Target, a winged helix-turn-helix transcriptional regulator from Bifidobacterium: MEHCPESIRLLGDHLTLYIIHVLRHGEVRFSELRRLLGNANPVTLTARLKKLEAGGIIVRKVETIDRQSVSYGLTRLGEEATGILDAYEHFAEAAEHLAEHPEE

Starting minibinder, 87 residues: MSARELAERLRRKYEEYARGHDPEKRRLIRELVEAELRGDKERARELHLELFRAGLAGPEDVMFLIRVGAAARRILKKVEEEERAAQ

Computed backbone of the complex, before any changes:
């Protein structure tokens, strides 16, 4: 599977982590993702979403009733990636604790 | 530390982050922390959208917002553990 190193590289990007964080709350439409990214360039956002989809982290869904709406959700692999967010918080808490108690 | 104590610590931490910012940003962050702590995913999503739509949050806030969500999820898991242990 050629995507393993590429998928990991994507997860080093803060905006990619934020997309995953938001999708943990439920499916989000493309227009909503643009707003969440400060009205990011749609070509750039589309390219990033295509890479995440190709890596199996997110899934694109076309609304059945309104076939012009596109939304994104996490795959089961994408839900595993949320563990990176939890690990980040654990590390940040530890770093803050050590800064407050340097003798430890 | 109990889940209640962890939640109070989270609230204080993010109130400090919000200090010195626009009053509306502070209010929305507080509401977001509470929504995350009660597991209200739809409200949390709406508040994220409002922060960015109103121009109150940007790329500089991303890691802070990620940490709020992660911390709240840990606290919610601890609440569930404490409820099971109380049987």
């Amino acid at each position: 599977m050629e995507h393993c190193p590429e998928s990991i590289r994507l997860l080093g990007d803060h905006l990619t982590l934020y997309i995953i964080h938001v999708l943990r709350h439920g499916e989000v439409r493309f227009s909503e993702l643009r707003r969440l990214l400060g009205n990011a360039n749609p070509v750039t956002l589309t390219a990033r979403l295509k890479k995440l989809e190709a890596g199996g982290i997110i899934v694109r869904k076309v609304e059945t009733i309104d076939r012009q709406s596109v939304s994104y959700g996490l795959t089961r692999l994408g839900e595993e990636a949320t563990g990176i967010l939890d690990a980040y918080e654990h590390f940040a808490e530890a770093a803050e604790h050590l800064a407050e108690h340097p003798e430890e | 530390m109990s889940a209640r104590e962890l939640a109070e610590r989270l609230r204080r931490k993010y109130e400090e982050y919000a200090r010195g910012h626009d009053p509306e940003k502070r209010r929305l962050i507080r509401e977001l922390v509470e929504a995350e702590l009660r597991g209200d995913k739809e409200r949390a999503r709406e508040l994220h959208l409002e922060l960015f739509r109103a121009g109150l949050a940007g790329p500089e806030d991303v890691m802070f917002l990620i940490r709020v969500g992660a911390a709240a999820r840990r606290i919610l898991k601890k609440v569930e553990e404490e409820e099971r242990a109380a049987q």

The site is mostly helical. Binder helix 3 lies against target Y18, H21, H25, E32, R35 and L36. Helix 4 runs across target H14, L17, Y18, L85 and Y88, and joins helix 1 in facing an acidic patch of target E89, E93 and E96.

All structures, and all gains or losses in binding, are computed and have not been checked by experiment. Each design modifies the baseline, the best sequence so far. Residues belong to the binder unless labelled as the target's.

## Design 1: H48R+R67F+G69S

H48 contacts target Y18 and hydrogen-bonds to target H21, which G69 grazes. R67 lies against target Y88 and A92 and forms salt bridges with target E89 and E96. The prediction is a large loss, with no reliable binding pose. Removing a positive charge from the acidic patch may contribute, although the three changes cannot be separated.

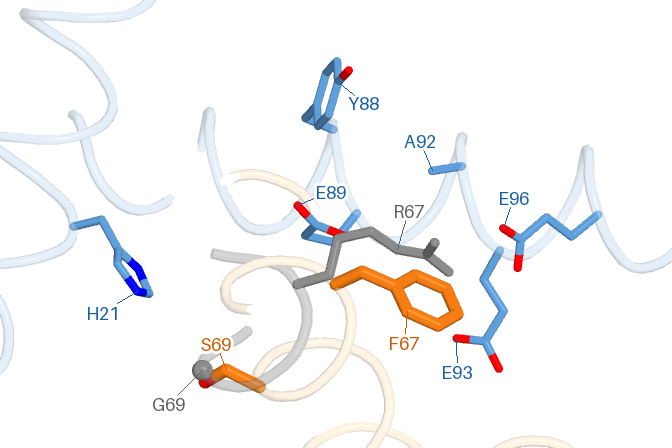
R67F and G69S near target H21, Y88, E89 and E96, with old side chains gray, new ones orange and target residues blue. Here and below, any dashes link polar atoms that lie close in one sampled model; the description keeps to bonds found in a majority of the models.

## Design 2: A71T

A71, on helix 4, sits against target E89. Threonine is predicted to be deleterious, and the binder's placement becomes uncertain. Its branched side chain may suit the helix less well than alanine does.

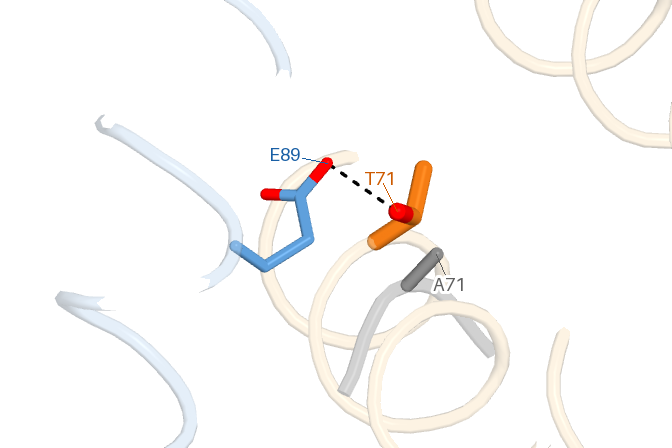
A71T beside target E89.

## Design 3: R53E+L65F

R53 on helix 3 brushes target R35, and L65 on helix 4 rests on target Y18. The pair comes out far ahead in the prediction and becomes the baseline. E53 forms a salt bridge with target R35, while F65 keeps the contact with target Y18. Both turning repulsion into attraction and offering the tyrosine an aromatic partner could help.

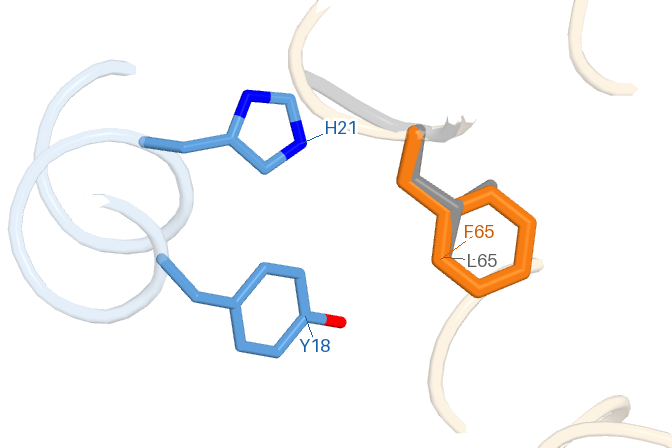
L65F with target Y18 and H21.

## Design 4: R45S+A71R

R45 hydrogen-bonds to the backbone of target E27 and pairs with target E32, while A71 touches target E89. The calculation disfavors this design. S45 only just reaches target H25. R71 gains a salt bridge to target E89, and R74 replaces R9 and K13 as the partner of target E93. These new pairings apparently do not repay the lost ones.

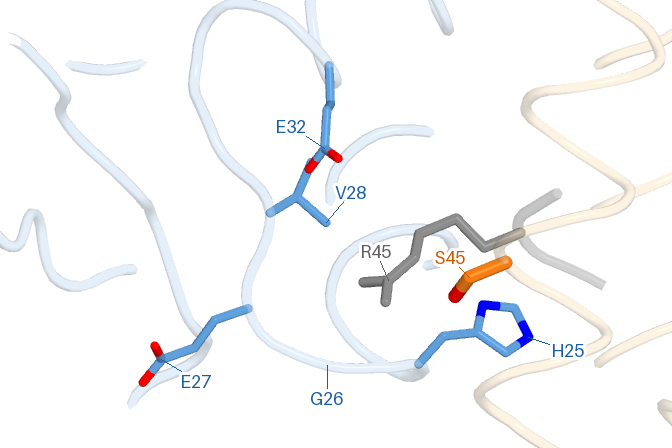
R45S near target H25, E27 and E32.

## Design 5: K13R+E53K

K13 on helix 1 pairs with target E93 and E96, and E53 with target R35. The result is a predicted loss. R13 bridges to target E89 and E96, while K53 merely lies against target R35. Restoring a positive charge beside that arginine is a plausible cost.

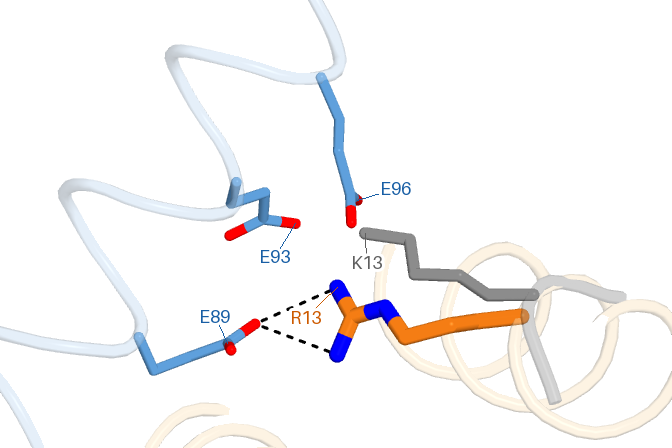
K13R among target E89, E93 and E96.

## Design 6: E36N+R67K

E36 on helix 2 hydrogen-bonds to target H25, and R67 bridges target E89 and E96. The combination is computed to be strongly unfavorable and yields no trustworthy pose. Lysine keeps the charge but lacks arginine's reach and forked tip, which may matter, as may the shorter, neutral N36.

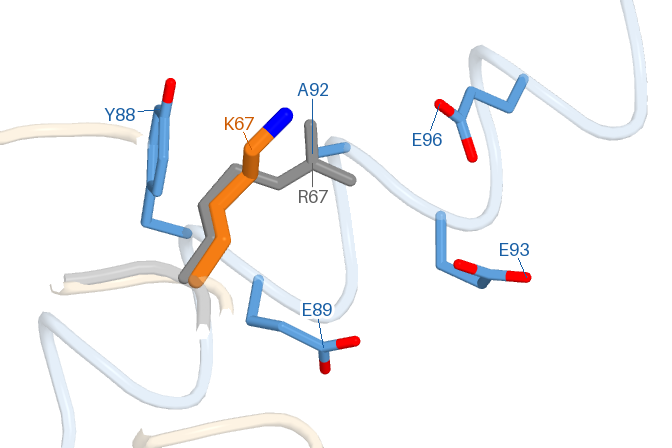
R67K near target Y88, E89, A92 and E96.

## Design 7: F52Y+A71E

F52 contacts target Y18 and L36, and A71 meets target E89. This design falls far behind in the prediction, and its docking is unresolved. E71 would put a negative charge beside the acidic patch, and the Y52 hydroxyl might also be hard to accommodate.

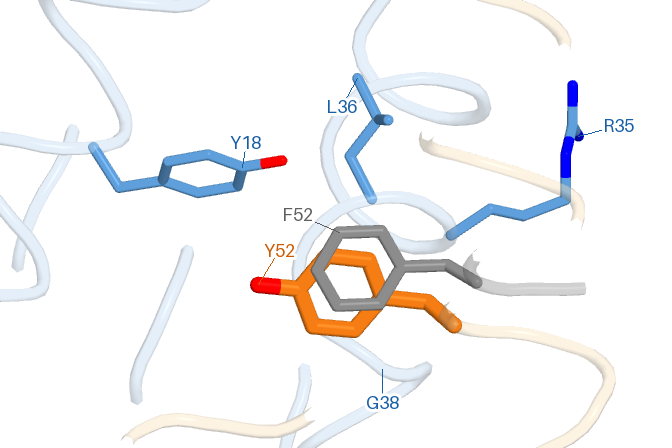
F52Y with target Y18, R35 and L36.

## Design 8: F65L

F65, which rests on target Y18, returns to leucine while E53 stays. The reversal is predicted to be deleterious. L65 still touches target Y18, but H48 no longer does. This single change shows that phenylalanine contributes in its own right, probably through its broader, flat surface.

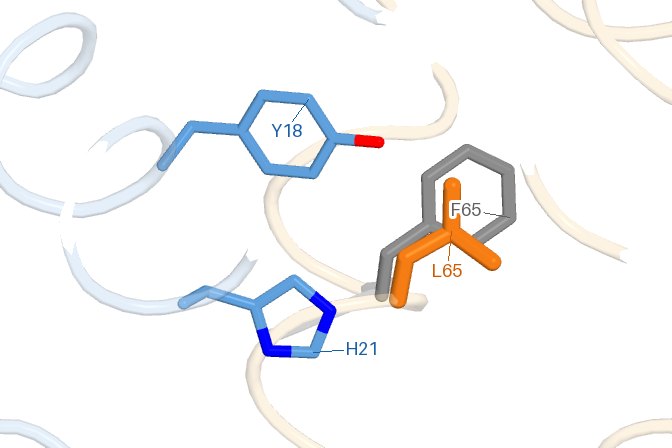
F65L beside target Y18 and H21.

## Design 9: R67L

R67 lies along target Y88, E89 and A92, with salt bridges to target E89 and E96. Leucine is disfavored by the calculation. It preserves the packing but cannot form the salt bridges, suggesting that nonpolar contact alone does not replace the charge here.

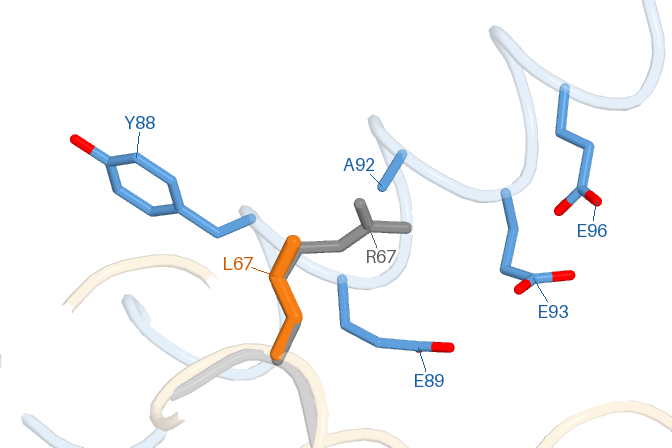
R67L with target Y88, E89, A92 and E96.

## Design 10: L49M+F65W

L49 nestles against target E32, R35 and L36, and F65 against target Y18. A large loss is predicted, with no dependable model of the complex. Tryptophan may be too bulky here, or flexible methionine may fit less well than leucine.

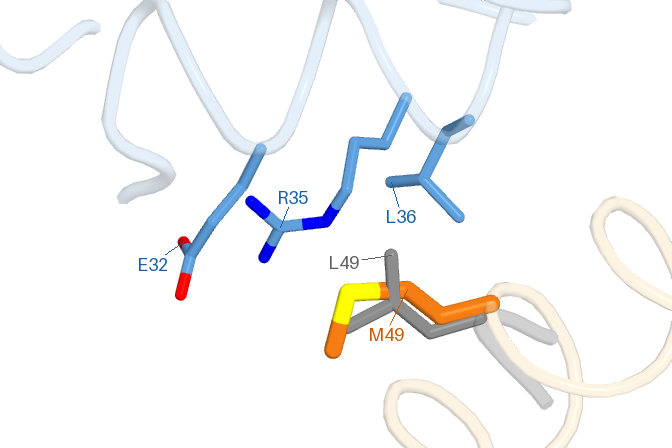
L49M near target E32, R35 and L36.

## Design 11: F52V+V62W+R73E

F52 touches target Y18 and L36, V62 touches target Y18, and R73 lies against the like-charged target R24. Together the changes are predicted to be beneficial, and all enter the baseline. W62 spreads across target H14, L15, Y18 and L37. V52 retains only target L36, and E73 scarcely meets target R24. The indole's wider coverage is a likely source of the gain, perhaps with the smaller V52 making room.

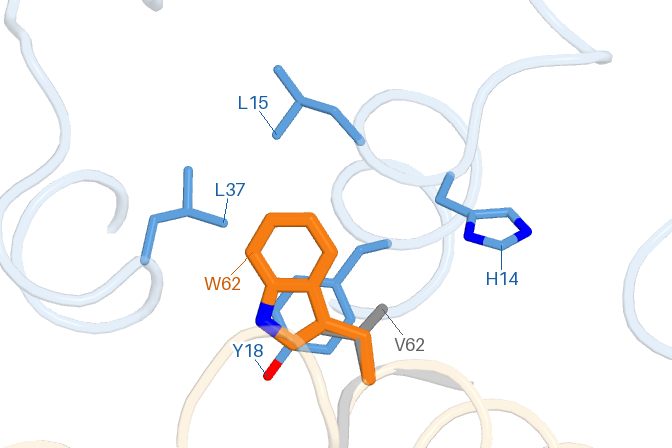
V62W with target H14, L15, Y18 and L37.

## Design 12: I66F

I66, on helix 4, sits among target L17, Y18, H21 and L85. Phenylalanine is computed to be strongly unfavorable. The ring picks up target Y88 but loses target Y18, which suggests that shape matters in this pocket as well as hydrophobicity.

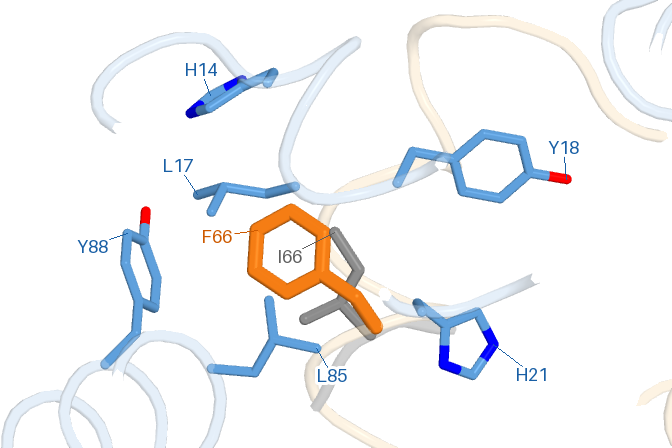
I66F among target L17, Y18, H21, L85 and Y88.

## Design 13: I66N+R67K

I66 fills the pocket by target L17 and L85, while R67 pairs with target E89 and E96. The calculation strongly disfavors the design and cannot place it reliably. A polar amide in a largely nonpolar pocket is a likely liability, and the lysine's share is unclear.

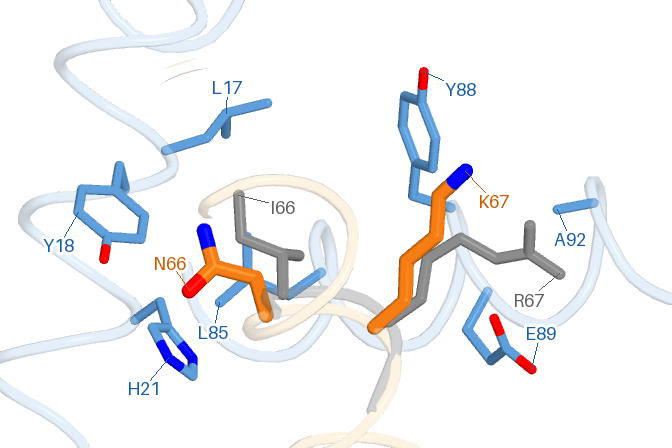
I66N+R67K laid onto the earlier design's pose, near target L17, Y18, L85 and E89.

## Design 14: E73R

E73, in marginal contact with target R24, returns to arginine. This gives a predicted gain and a new baseline. R73 lies against target R24 again, and H48 recovers its hydrogen bond to target H21. Charge pairing with target R24 would point the other way, so packing or indirect effects may dominate. The result also implies that F52V+V62W supplies the gain in design 11.

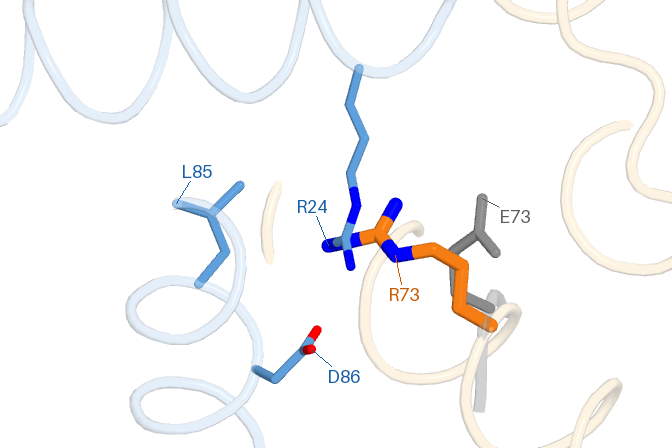
E73R near target R24, L85 and D86.

## Design 15: F65G+R73K

F65 contacts target Y18, and R73 contacts target R24. The pair comes out far behind in the prediction. The G65 backbone hydrogen-bonds to target H21, and K73 pairs with target D86, but the ring contact with target Y18 is gone. That loss, along with glycine's tendency to loosen helices, probably outweighs the new bonds.

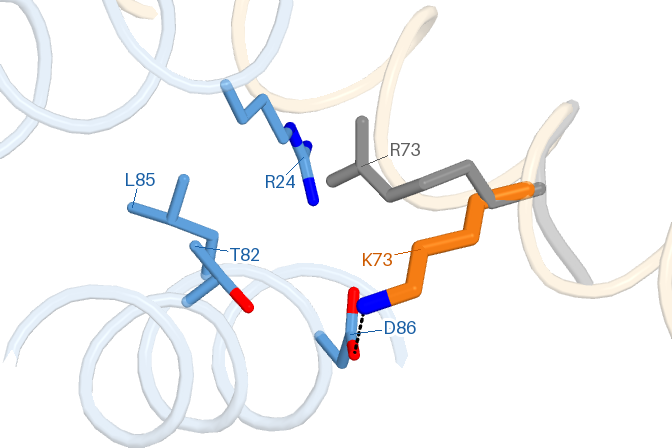
R73K near target R24 and D86.

## Design 16: K41E+F65Q+R74K

K41 rests on target H25 and F65 on target Y18, while R74 has no consistent partner. These changes are predicted to be strongly deleterious. Q65 touches and hydrogen-bonds to target Y18, E41 only skims target R24 and H25, and K74 grazes target H90. Losing the aromatic ring and loosening contacts around target H25 could both be responsible.

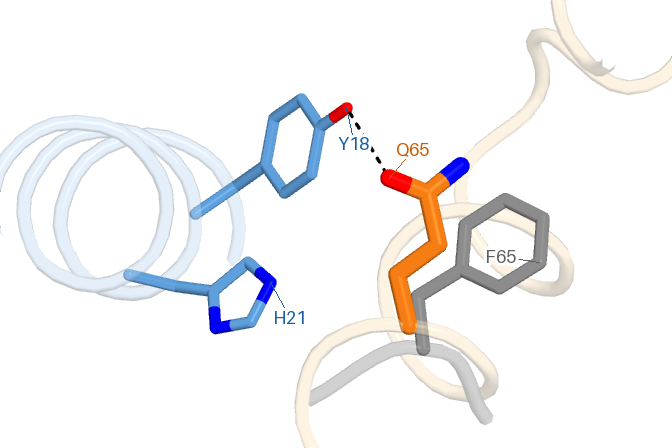
F65Q with target Y18 and H21.

## Design 17: A44H+A70L

A44 lightly touches target H25, and A70 sits against target E89. The outcome is a large predicted loss. H44 now presses on target H25 and L70 on target L85, D86 and E89, but R9 and K13 lose their salt bridges to target E93. The added bulk may shift the binder out of its preferred position.

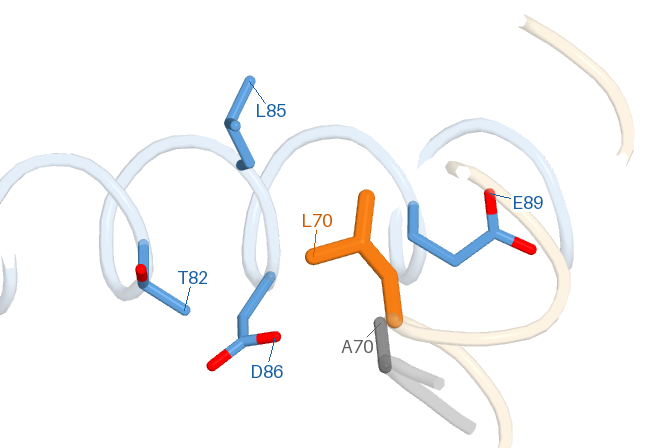
A70L beside target L85, D86 and E89.

## Design 18: I66N

I66 contacts target L17, Y18, H21 and L85. Asparagine alone is strongly disfavored by the calculation. Of these partners N66 keeps only target L85, adding a hydrogen bond to its backbone. That bond appears to be poor compensation for the lost nonpolar packing.

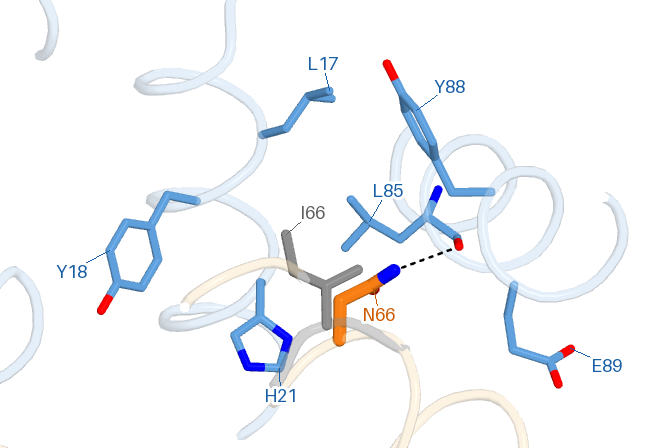
I66N among target L17, Y18, H21 and L85.

## The resulting binder

The best design carries F52V+R53E+V62W+L65F. It comes out far ahead of the start in the prediction, with a confidently modelled interface.

Its sequence: MSARELAERLRRKYEEYARGHDPEKRRLIRELVEAELRGDKERARELHLELVEAGLAGPEDWMFFIRVGAAARRILKKVEEEERAAQ

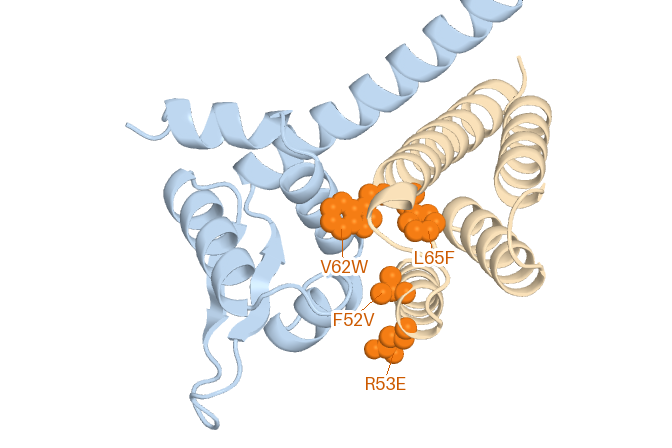
The whole final complex, with the target pale blue, the binder pale orange and side chains that differ from the start as orange spheres.

The predictions favor a hydrophobic centre on helix 4, built around target Y18. It has isoleucine at 66, phenylalanine at 65 and tryptophan at 62, the last tested only alongside valine at 52. Position 66 accepts neither phenylalanine nor asparagine, and even leucine falls short at 65.

Around this centre, they favor R67 facing target E89 and E96, and arginine over glutamate at 73 despite the nearby target R24. The best model also pairs E53 with target R35 and R9 and K13 with the acidic patch, while R45 and H48 hydrogen-bond to the target's H25–E27 backbone and H21 respectively. None of those five positions is tested alone.

Designs that enlarge the alanines at 44, 70 or 71 all fall behind, though only A71T is isolated. Small side chains are the safer choice there, and the predictions argue against adding contacts at the expense of the central packing or the established salt bridges.